A loop tryptophan, flanked by two aspartates, is the most distinctive residue of this site on the BAH domain of mouse origin recognition complex subunit 1.

The target sequence: IHIKVGQFVLIQGEDNKKPYVAKLIELFQNGAEVPPKKCARVQWFVRFLEIPVSKRHLLGRSPPAQEIFWYDCSDWDNKINVETIIGPVQVVALAPEEVIPVDQKSEETLFVKLSWNKKDFAPLPPE

The starting minibinder, 63 residues long: VEEFVVSRDPAFIRRFRALLRFFSRPAKRRKRKREDEGGFSERQILQQAQQLLSLLERLLRAQ

Co-folded model of the target and the binder:
């Protein structure tokens, strides 16, 4: 598969769960390893079901399955082995008031309106 | 703009899935409030599996 900086990707997870979603921020090789390992630095997103049950009410609405949230926290390692990438995914940023289209023919285009920082939902970070 | 061409080795993916299953096993007495924090536990499992994959590859070569 072809991957490039700026792309959104699905990352292999457990067999019975939806894959993880991330944006490729940087691609690099770890030249100290033999053979050199291809790596990516990523920006994580979370699916609603990944948010603790006790905090889901903070959104104030039921998001559609295609809505994901920018993970605005630095507690997770953001480096991955690119071989764990399943493939590209389309992610579209929307304003909070915009409606997410429910399109059965779309391959799972995902939409992001808000960020999640482990305490609350907030507007997307600038840039 | 930088890019890679990546081929997904089925044996590598199978090993990675096995690591994910291993790390996701319930500890013998942790029942816990896992559902309140399930998203964080799952991401920790992913991070551990990706990091351990590198270690295991090095150990297999250090015969």

All structures and outcomes here are computed rather than measured, so read every effect on binding as a prediction. Each candidate is made from the best design so far, the incumbent. Residues belong to the binder unless marked as the target's.

## Candidate 1

If E to L at position 35, R to L at 43 and L to M at 46 are tested together, they should come out level with the starting design. Neither version docks convincingly, so these changes to a loop and helix 3 have no contacts to interpret. The start remains the incumbent.

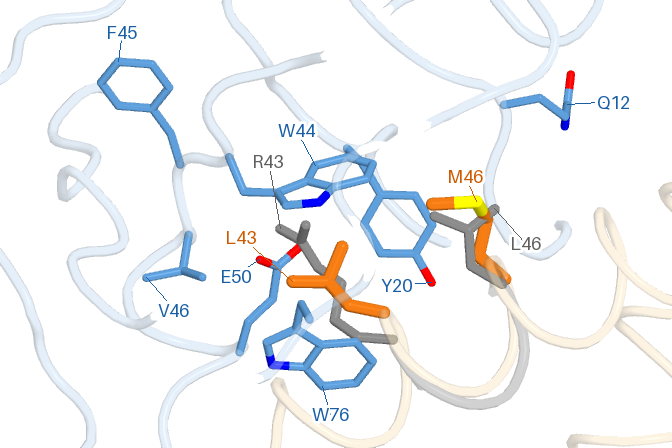
R to L at 43 and L to M at 46, old side chains gray and new orange, with target Y20, W44 and W76 in blue. Throughout, dashed lines are the polar contacts of just the one model drawn; only those that persist from model to model count as bonds in the text.

## Candidate 2

Here's the takeaway for E to W at position 3, F to N at 16 and R to L at 43: predicted binding deteriorates. Asparagine may weaken helix 1, but there is no reliable pose to explain the drop.

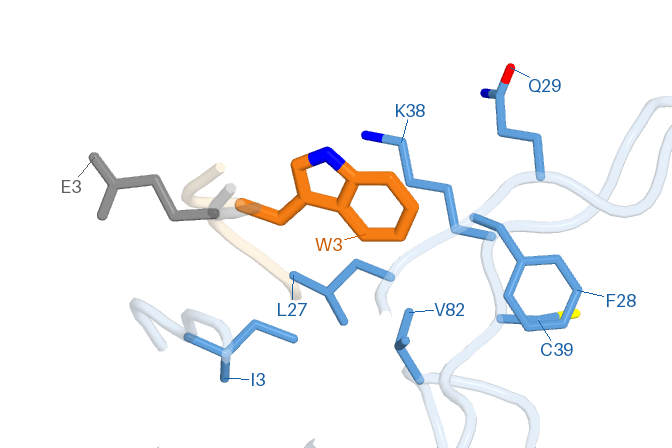
E to W at 3, with target I3, L27 and F28.

## Candidate 3

The variant with F to V at position 12, I to A at 53's neighbouring helix-3 site left aside, is best stated in full: F to V at 12, I to V at 45 and L to A at 53. It is predicted to preserve affinity. V12 rests against target E83, V45 grazes target E14, and A53 makes no lasting contact. A pose emerges without an advantage, so the start stays.

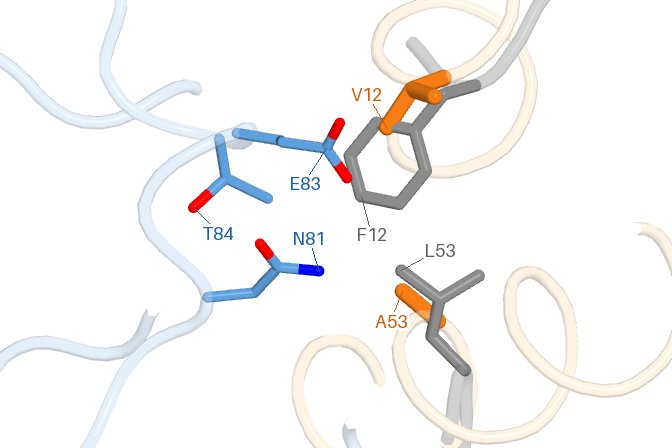
F to V at 12 and L to A at 53, with target N81, E83 and T84.

## Candidate 4

Tested alone, L to F at position 46 should come out ahead of the incumbent. The leucine version has no dependable placement, whereas F46, on helix 3, nestles against target I11, Y20, I80 and T84. A broad aromatic ring plausibly fills this largely hydrophobic patch better. F46 is carried forward.

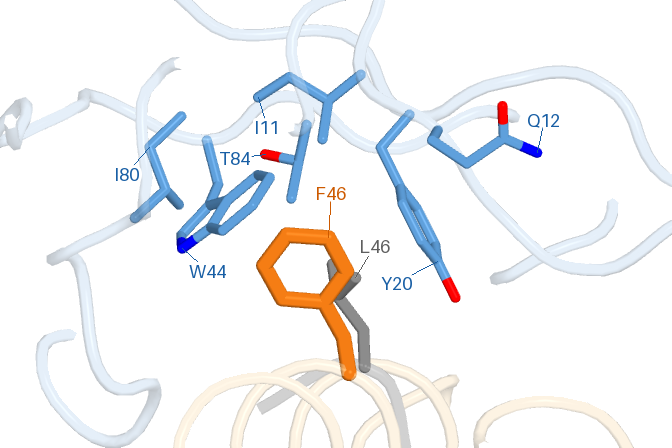
L to F at 46, with target I11, Y20, I80 and T84.

## Candidate 5

For F to Y at position 40, the takeaway is that predicted binding holds steady. Either ring on helix 3 lies against target D75 and W76, so the hydroxyl seems to add little. The incumbent keeps F40.

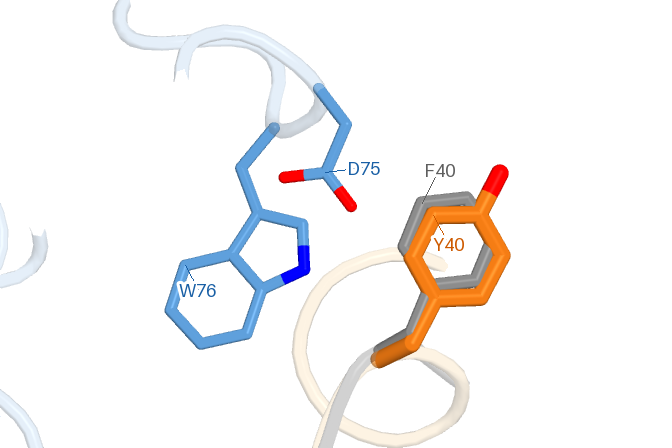
F to Y at 40, with target D75 and W76.

## Candidate 6

The variant with E to H at position 2, G to D at 38 and S to D at 54 is modelled as affinity-preserving. H2 keeps the backbone bond to target V5. Loop residue D38 gains a salt bridge to target K118, and D54 trades hydrogen bonds with target E33 and K37 for a bridge to that lysine. Losses elsewhere, including R21's bridge to target D15, may cancel the gains.

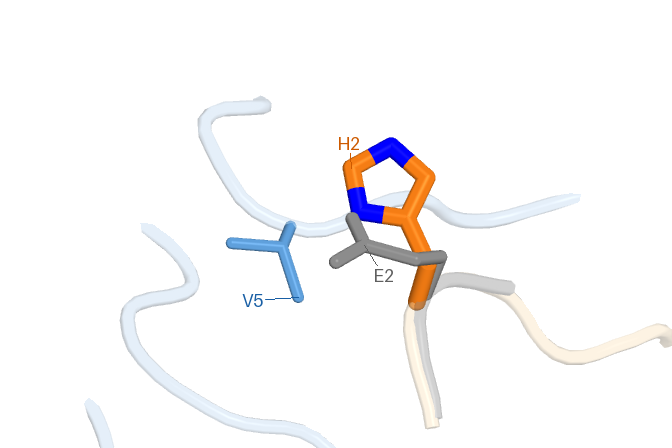
E to H at 2, with target V5.

## Candidate 7

If G to P at position 39, E to Q at 42 and Q to S at 47 are tested, they should tie with the incumbent. Where glycine makes only glancing contact, P39 leans on target V46, E50 and I51. Q42 sheds repulsion from target E14 and E50 but also the bridge to target K17. S47 bonds to target D77 without reaching target K79. These helix 3 exchanges appear to balance.

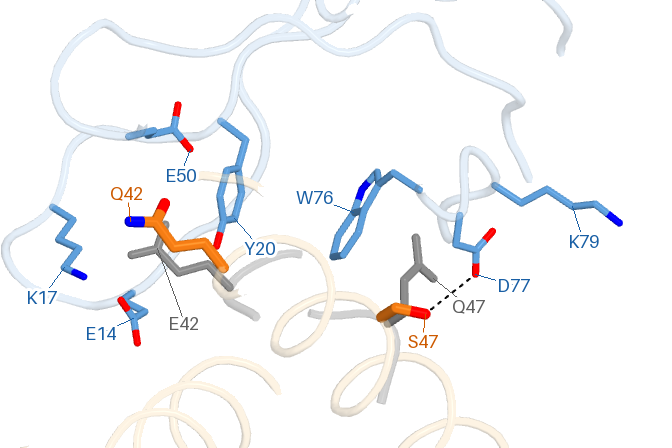
E to Q at 42 and Q to S at 47, with target K17, Y20 and D77.

## Candidate 8

With R to H at position 8, computed binding holds steady. This loop residue exchanges target Q12 and I86 for target I1 and E83, while still bonding to the backbone of target I85. Either arrangement seems acceptable.

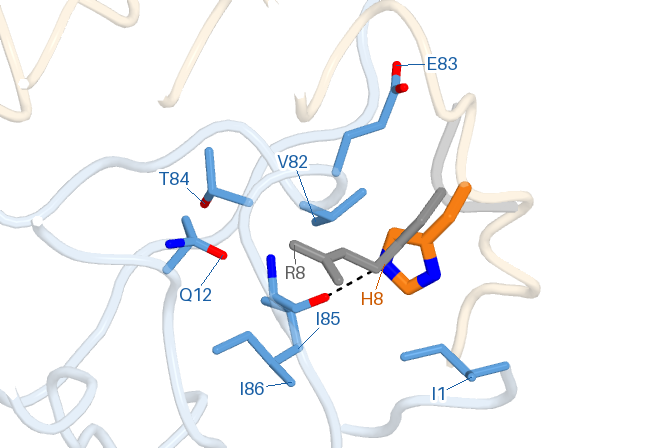
R to H at 8, with target I1, Q12, E83 and I85.

## Candidate 9

The variant with E to Y at position 2, F to V at 4 and R to L at 43 is predicted to preserve affinity. Y2 adds packing on target V5, while V4 covers less surface but keeps its backbone bond to target I3. L43 loses the bridge to target E50 yet still meets target Y20, W44 and W76. The retained backbone pairing and aromatic contacts may be enough.

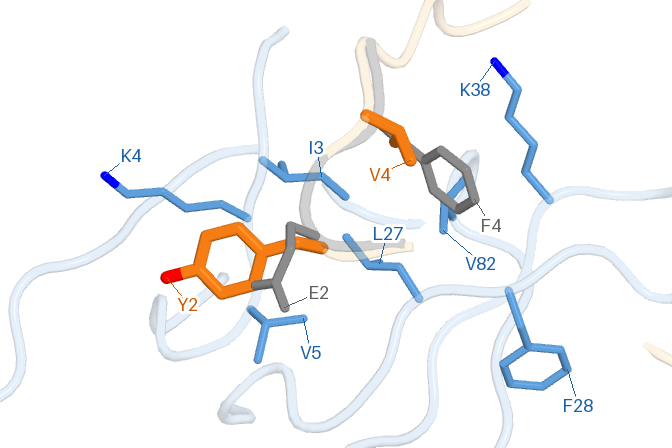
F to V at 4 and E to Y at 2, with target I3, V5 and L27.

## Candidate 10

Together, E to D at position 2, R to L at 8 and D to Y at 9 should fall behind the incumbent. Beforehand, E2 pairs with target V5, R8 bonds to target Q12 and I85, and D9 brushes target E83. Afterwards the pose is uncertain. Leucine lacks the side-chain hydrogen bonding of arginine and histidine, a possible cause that this combination cannot isolate.

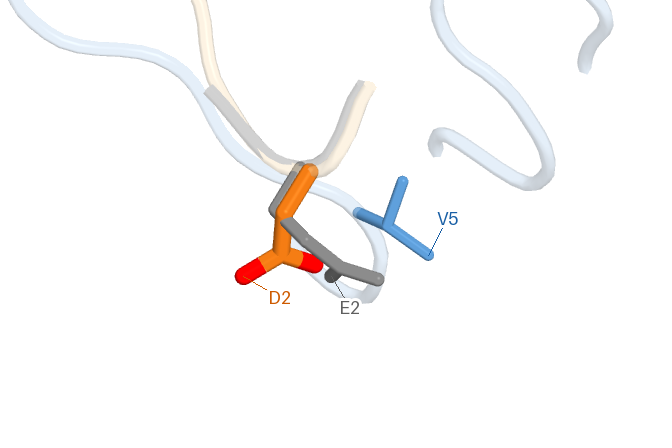
E to D at 2, with target V5.

## Candidate 11

Here's the takeaway for V to D at position 5, S to R at 24 and F to D at 40: predicted binding improves. On the strand, D5 adds a hydrogen bond to target H2. On helix 1, R24 forms a salt bridge with target E14, which serine scarcely reaches. D40 replaces ring packing with a hydrogen bond to target W76 and a bridge to target K118.

These pairings apparently outweigh placing R24 near target K17 and D40 near target D75. No single mutation can take the credit, and all three are carried forward.

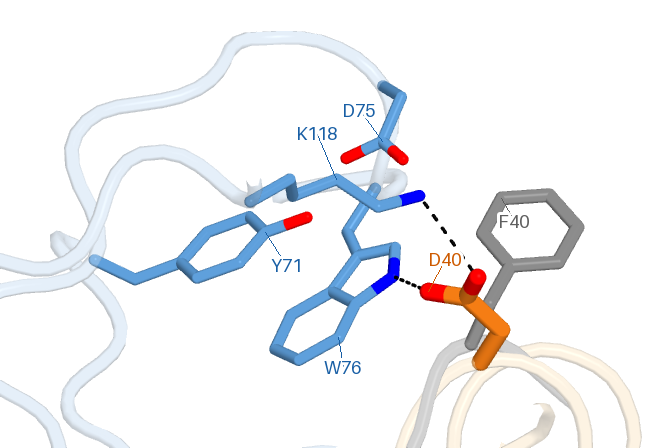
F to D at 40, with target D75, W76 and K118.

## Candidate 12

The variant with D to E at position 36, I to A at 45 and S to D at 54 is modelled as affinity-preserving. E36 keeps the bond to target S54, and position 45 has no stable target contact either way. D54 swaps a hydrogen bond to target E33 for a bridge to target K37, seemingly an even trade.

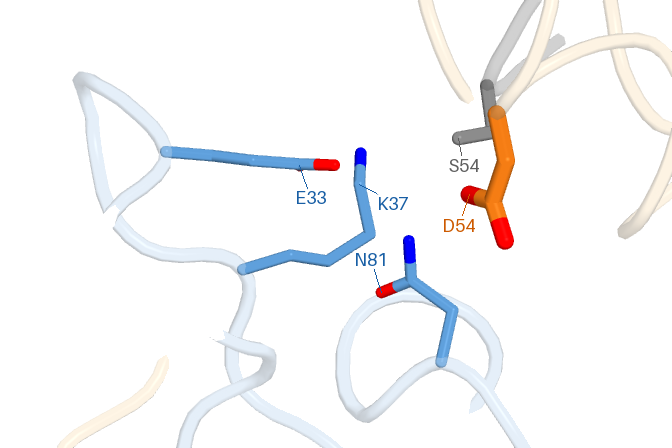
S to D at 54, with target E33 and K37.

## Candidate 13

If D to E at position 36 is tested alone, it should come out level. The longer loop residue adds a bond to the backbone of target S54, but other contacts lapse, including R58's bridge to target E33. The incumbent stands.

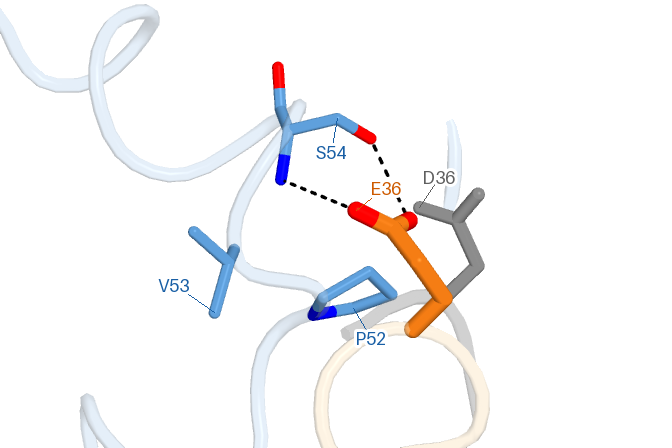
D to E at 36, with target P52, V53 and S54.

## Candidate 14

For D to V at position 5, R to Q at 17 and D to F at 40, predicted binding deteriorates sharply. The reversions remove the carboxylates that engage target H2, W76 and K118, and glutamine cannot replace R17's salt bridge from helix 1 to target D15. No trustworthy pose remains, perhaps because separate polar anchors go at once.

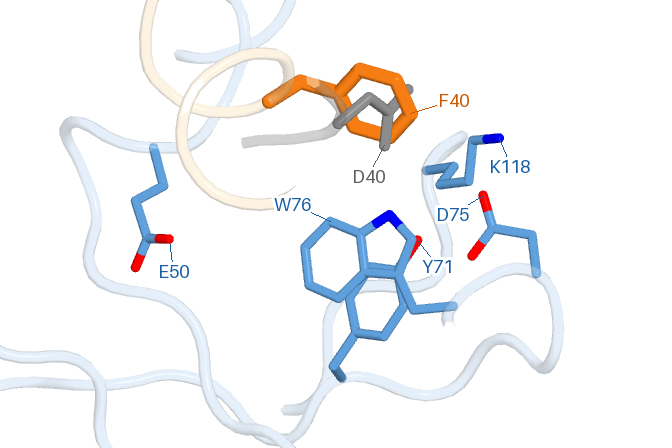
D to F at 40, with target D75, W76 and K118.

## Candidate 15

The variant with F to V at position 12, R to K at 17 and E to Q at 42 is predicted to lower affinity. V12 keeps target E83 but loses target T84, while K17 preserves the bridge to target D15. Q42 gives up its bridge to target K17, and R24's bridge to target E14 also disappears. V12 and Q42 each appear in earlier neutral combinations, so their cost may depend on context.

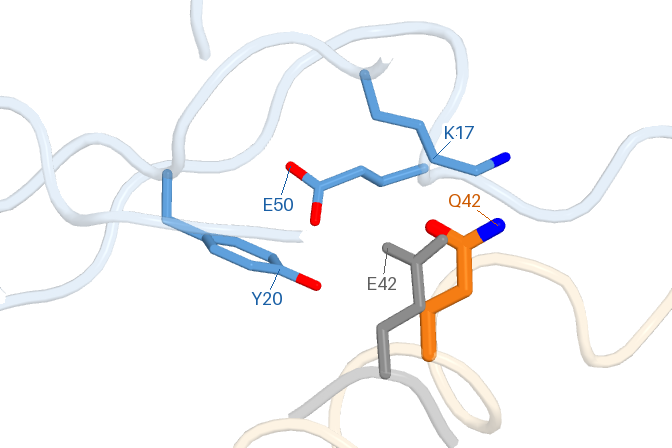
E to Q at 42, with target K17, Y20 and E50.

## Candidate 16

If tested, R to V at position 61 should match the incumbent. Near the end of helix 3, arginine lies against target P35, whereas valine only skims target V34 and P35. This contact seems to contribute little.

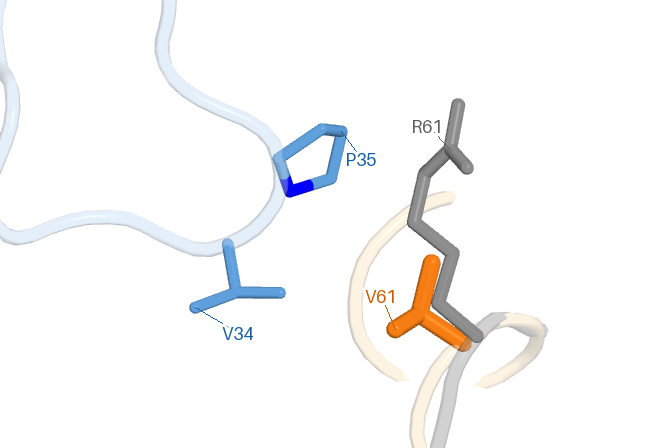
R to V at 61, with target V34 and P35.

## Candidate 17

The takeaway for F to L at position 4, D to E at 36 and Q to S at 47 is that predicted binding improves. L4 keeps its backbone pairing and its packing against target I3, L27 and K38, releasing target F28 and Q29. E36 adds a bond to the backbone of target S54. S47 still packs against and bonds to target D77, but lets go of target K79.

E36 alone is neutral, and S47 appears in a neutral combination, so the contacts do not clearly explain the gain. The smaller side chains may let the binder settle better. All three are carried forward.

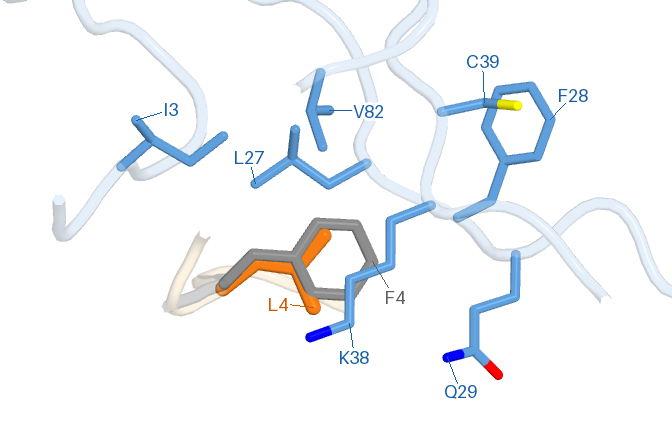
F to L at 4, with target I3, L27 and K38.

## Candidate 18

The variant with E to H at position 2 is modelled as affinity-preserving. Histidine adds packing on target V5, while L4 loses packing on target I3. The backbone bond to target V5 persists and probably matters more than the side chain. E2 stays.

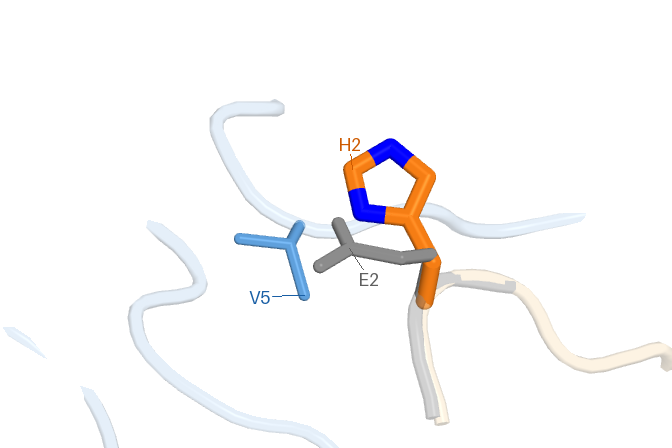
E to H at 2, with target V5.

## Candidate 19

If V to F at position 1, E to W at 35 and S to K at 47 are tested, they should come out far behind. In the incumbent, loop residues V1 and E35 pair through their backbones with target L27 and V53 respectively, and S47 bonds to target D77. The new design cannot be placed reliably. Added bulk may disrupt these close approaches, though no single culprit is identifiable.

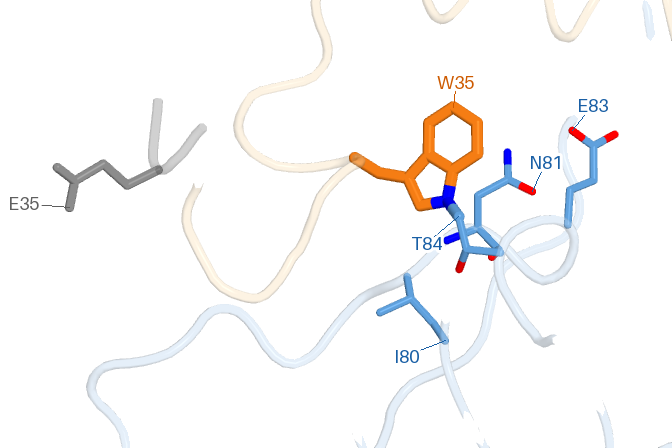
E to W at 35, with the old binder laid onto the new pose and target I80, N81, E83 and T84 drawn.

## The resulting design

The best design is candidate 17: VEELDVSRDPAFIRRFRALLRFFRRPAKRRKRKREEEGGDSERQIFSQAQQLLSLLERLLRAQ

It carries L4, D5, R24, E36, D40, F46 and S47. It is predicted to bind far better than the start, with moderate confidence in the interface.

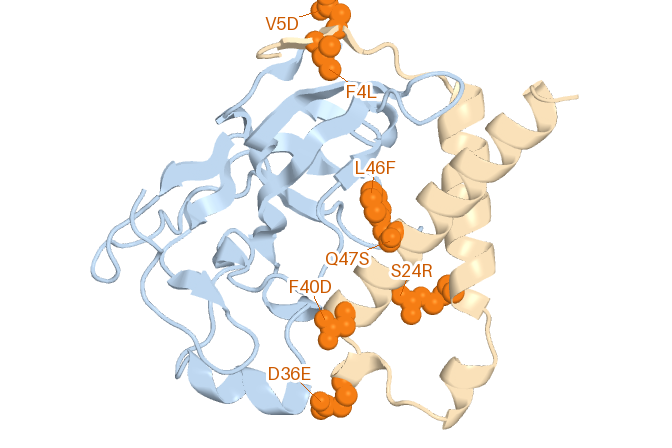
The final complex, target pale blue and binder pale orange, with side chains that differ from the start as orange spheres.

## What this target wants

The predictions favor a hydrophobic centre surrounded by matched polar groups. The clearest preference is phenylalanine at position 46, against target I11, Y20, I80 and T84. Nearby, position 43 needs enough hydrocarbon to cover target Y20, W44 and W76, which arginine supplies along with a bridge to target E50.

Around that centre, the favored design sets basic residues at 17, 21 and 24 against target E14 and D15, and acids at 40 and 42 against target K118 and K17. Its N-terminal stretch pairs with the target backbone, with a medium hydrophobe at 4 and aspartate at 5. Glutamate at 36 and serine at 47 hydrogen-bond to target loops. Most of these preferences rest on combined mutations, while positions 2, 8 and 61 each tolerate a single substitution.

The predictions argue against stripping several polar anchors together, against combinations that remove hydrogen bonding at 8, and against loading positions 1, 35 and 47 with bulky side chains all at once.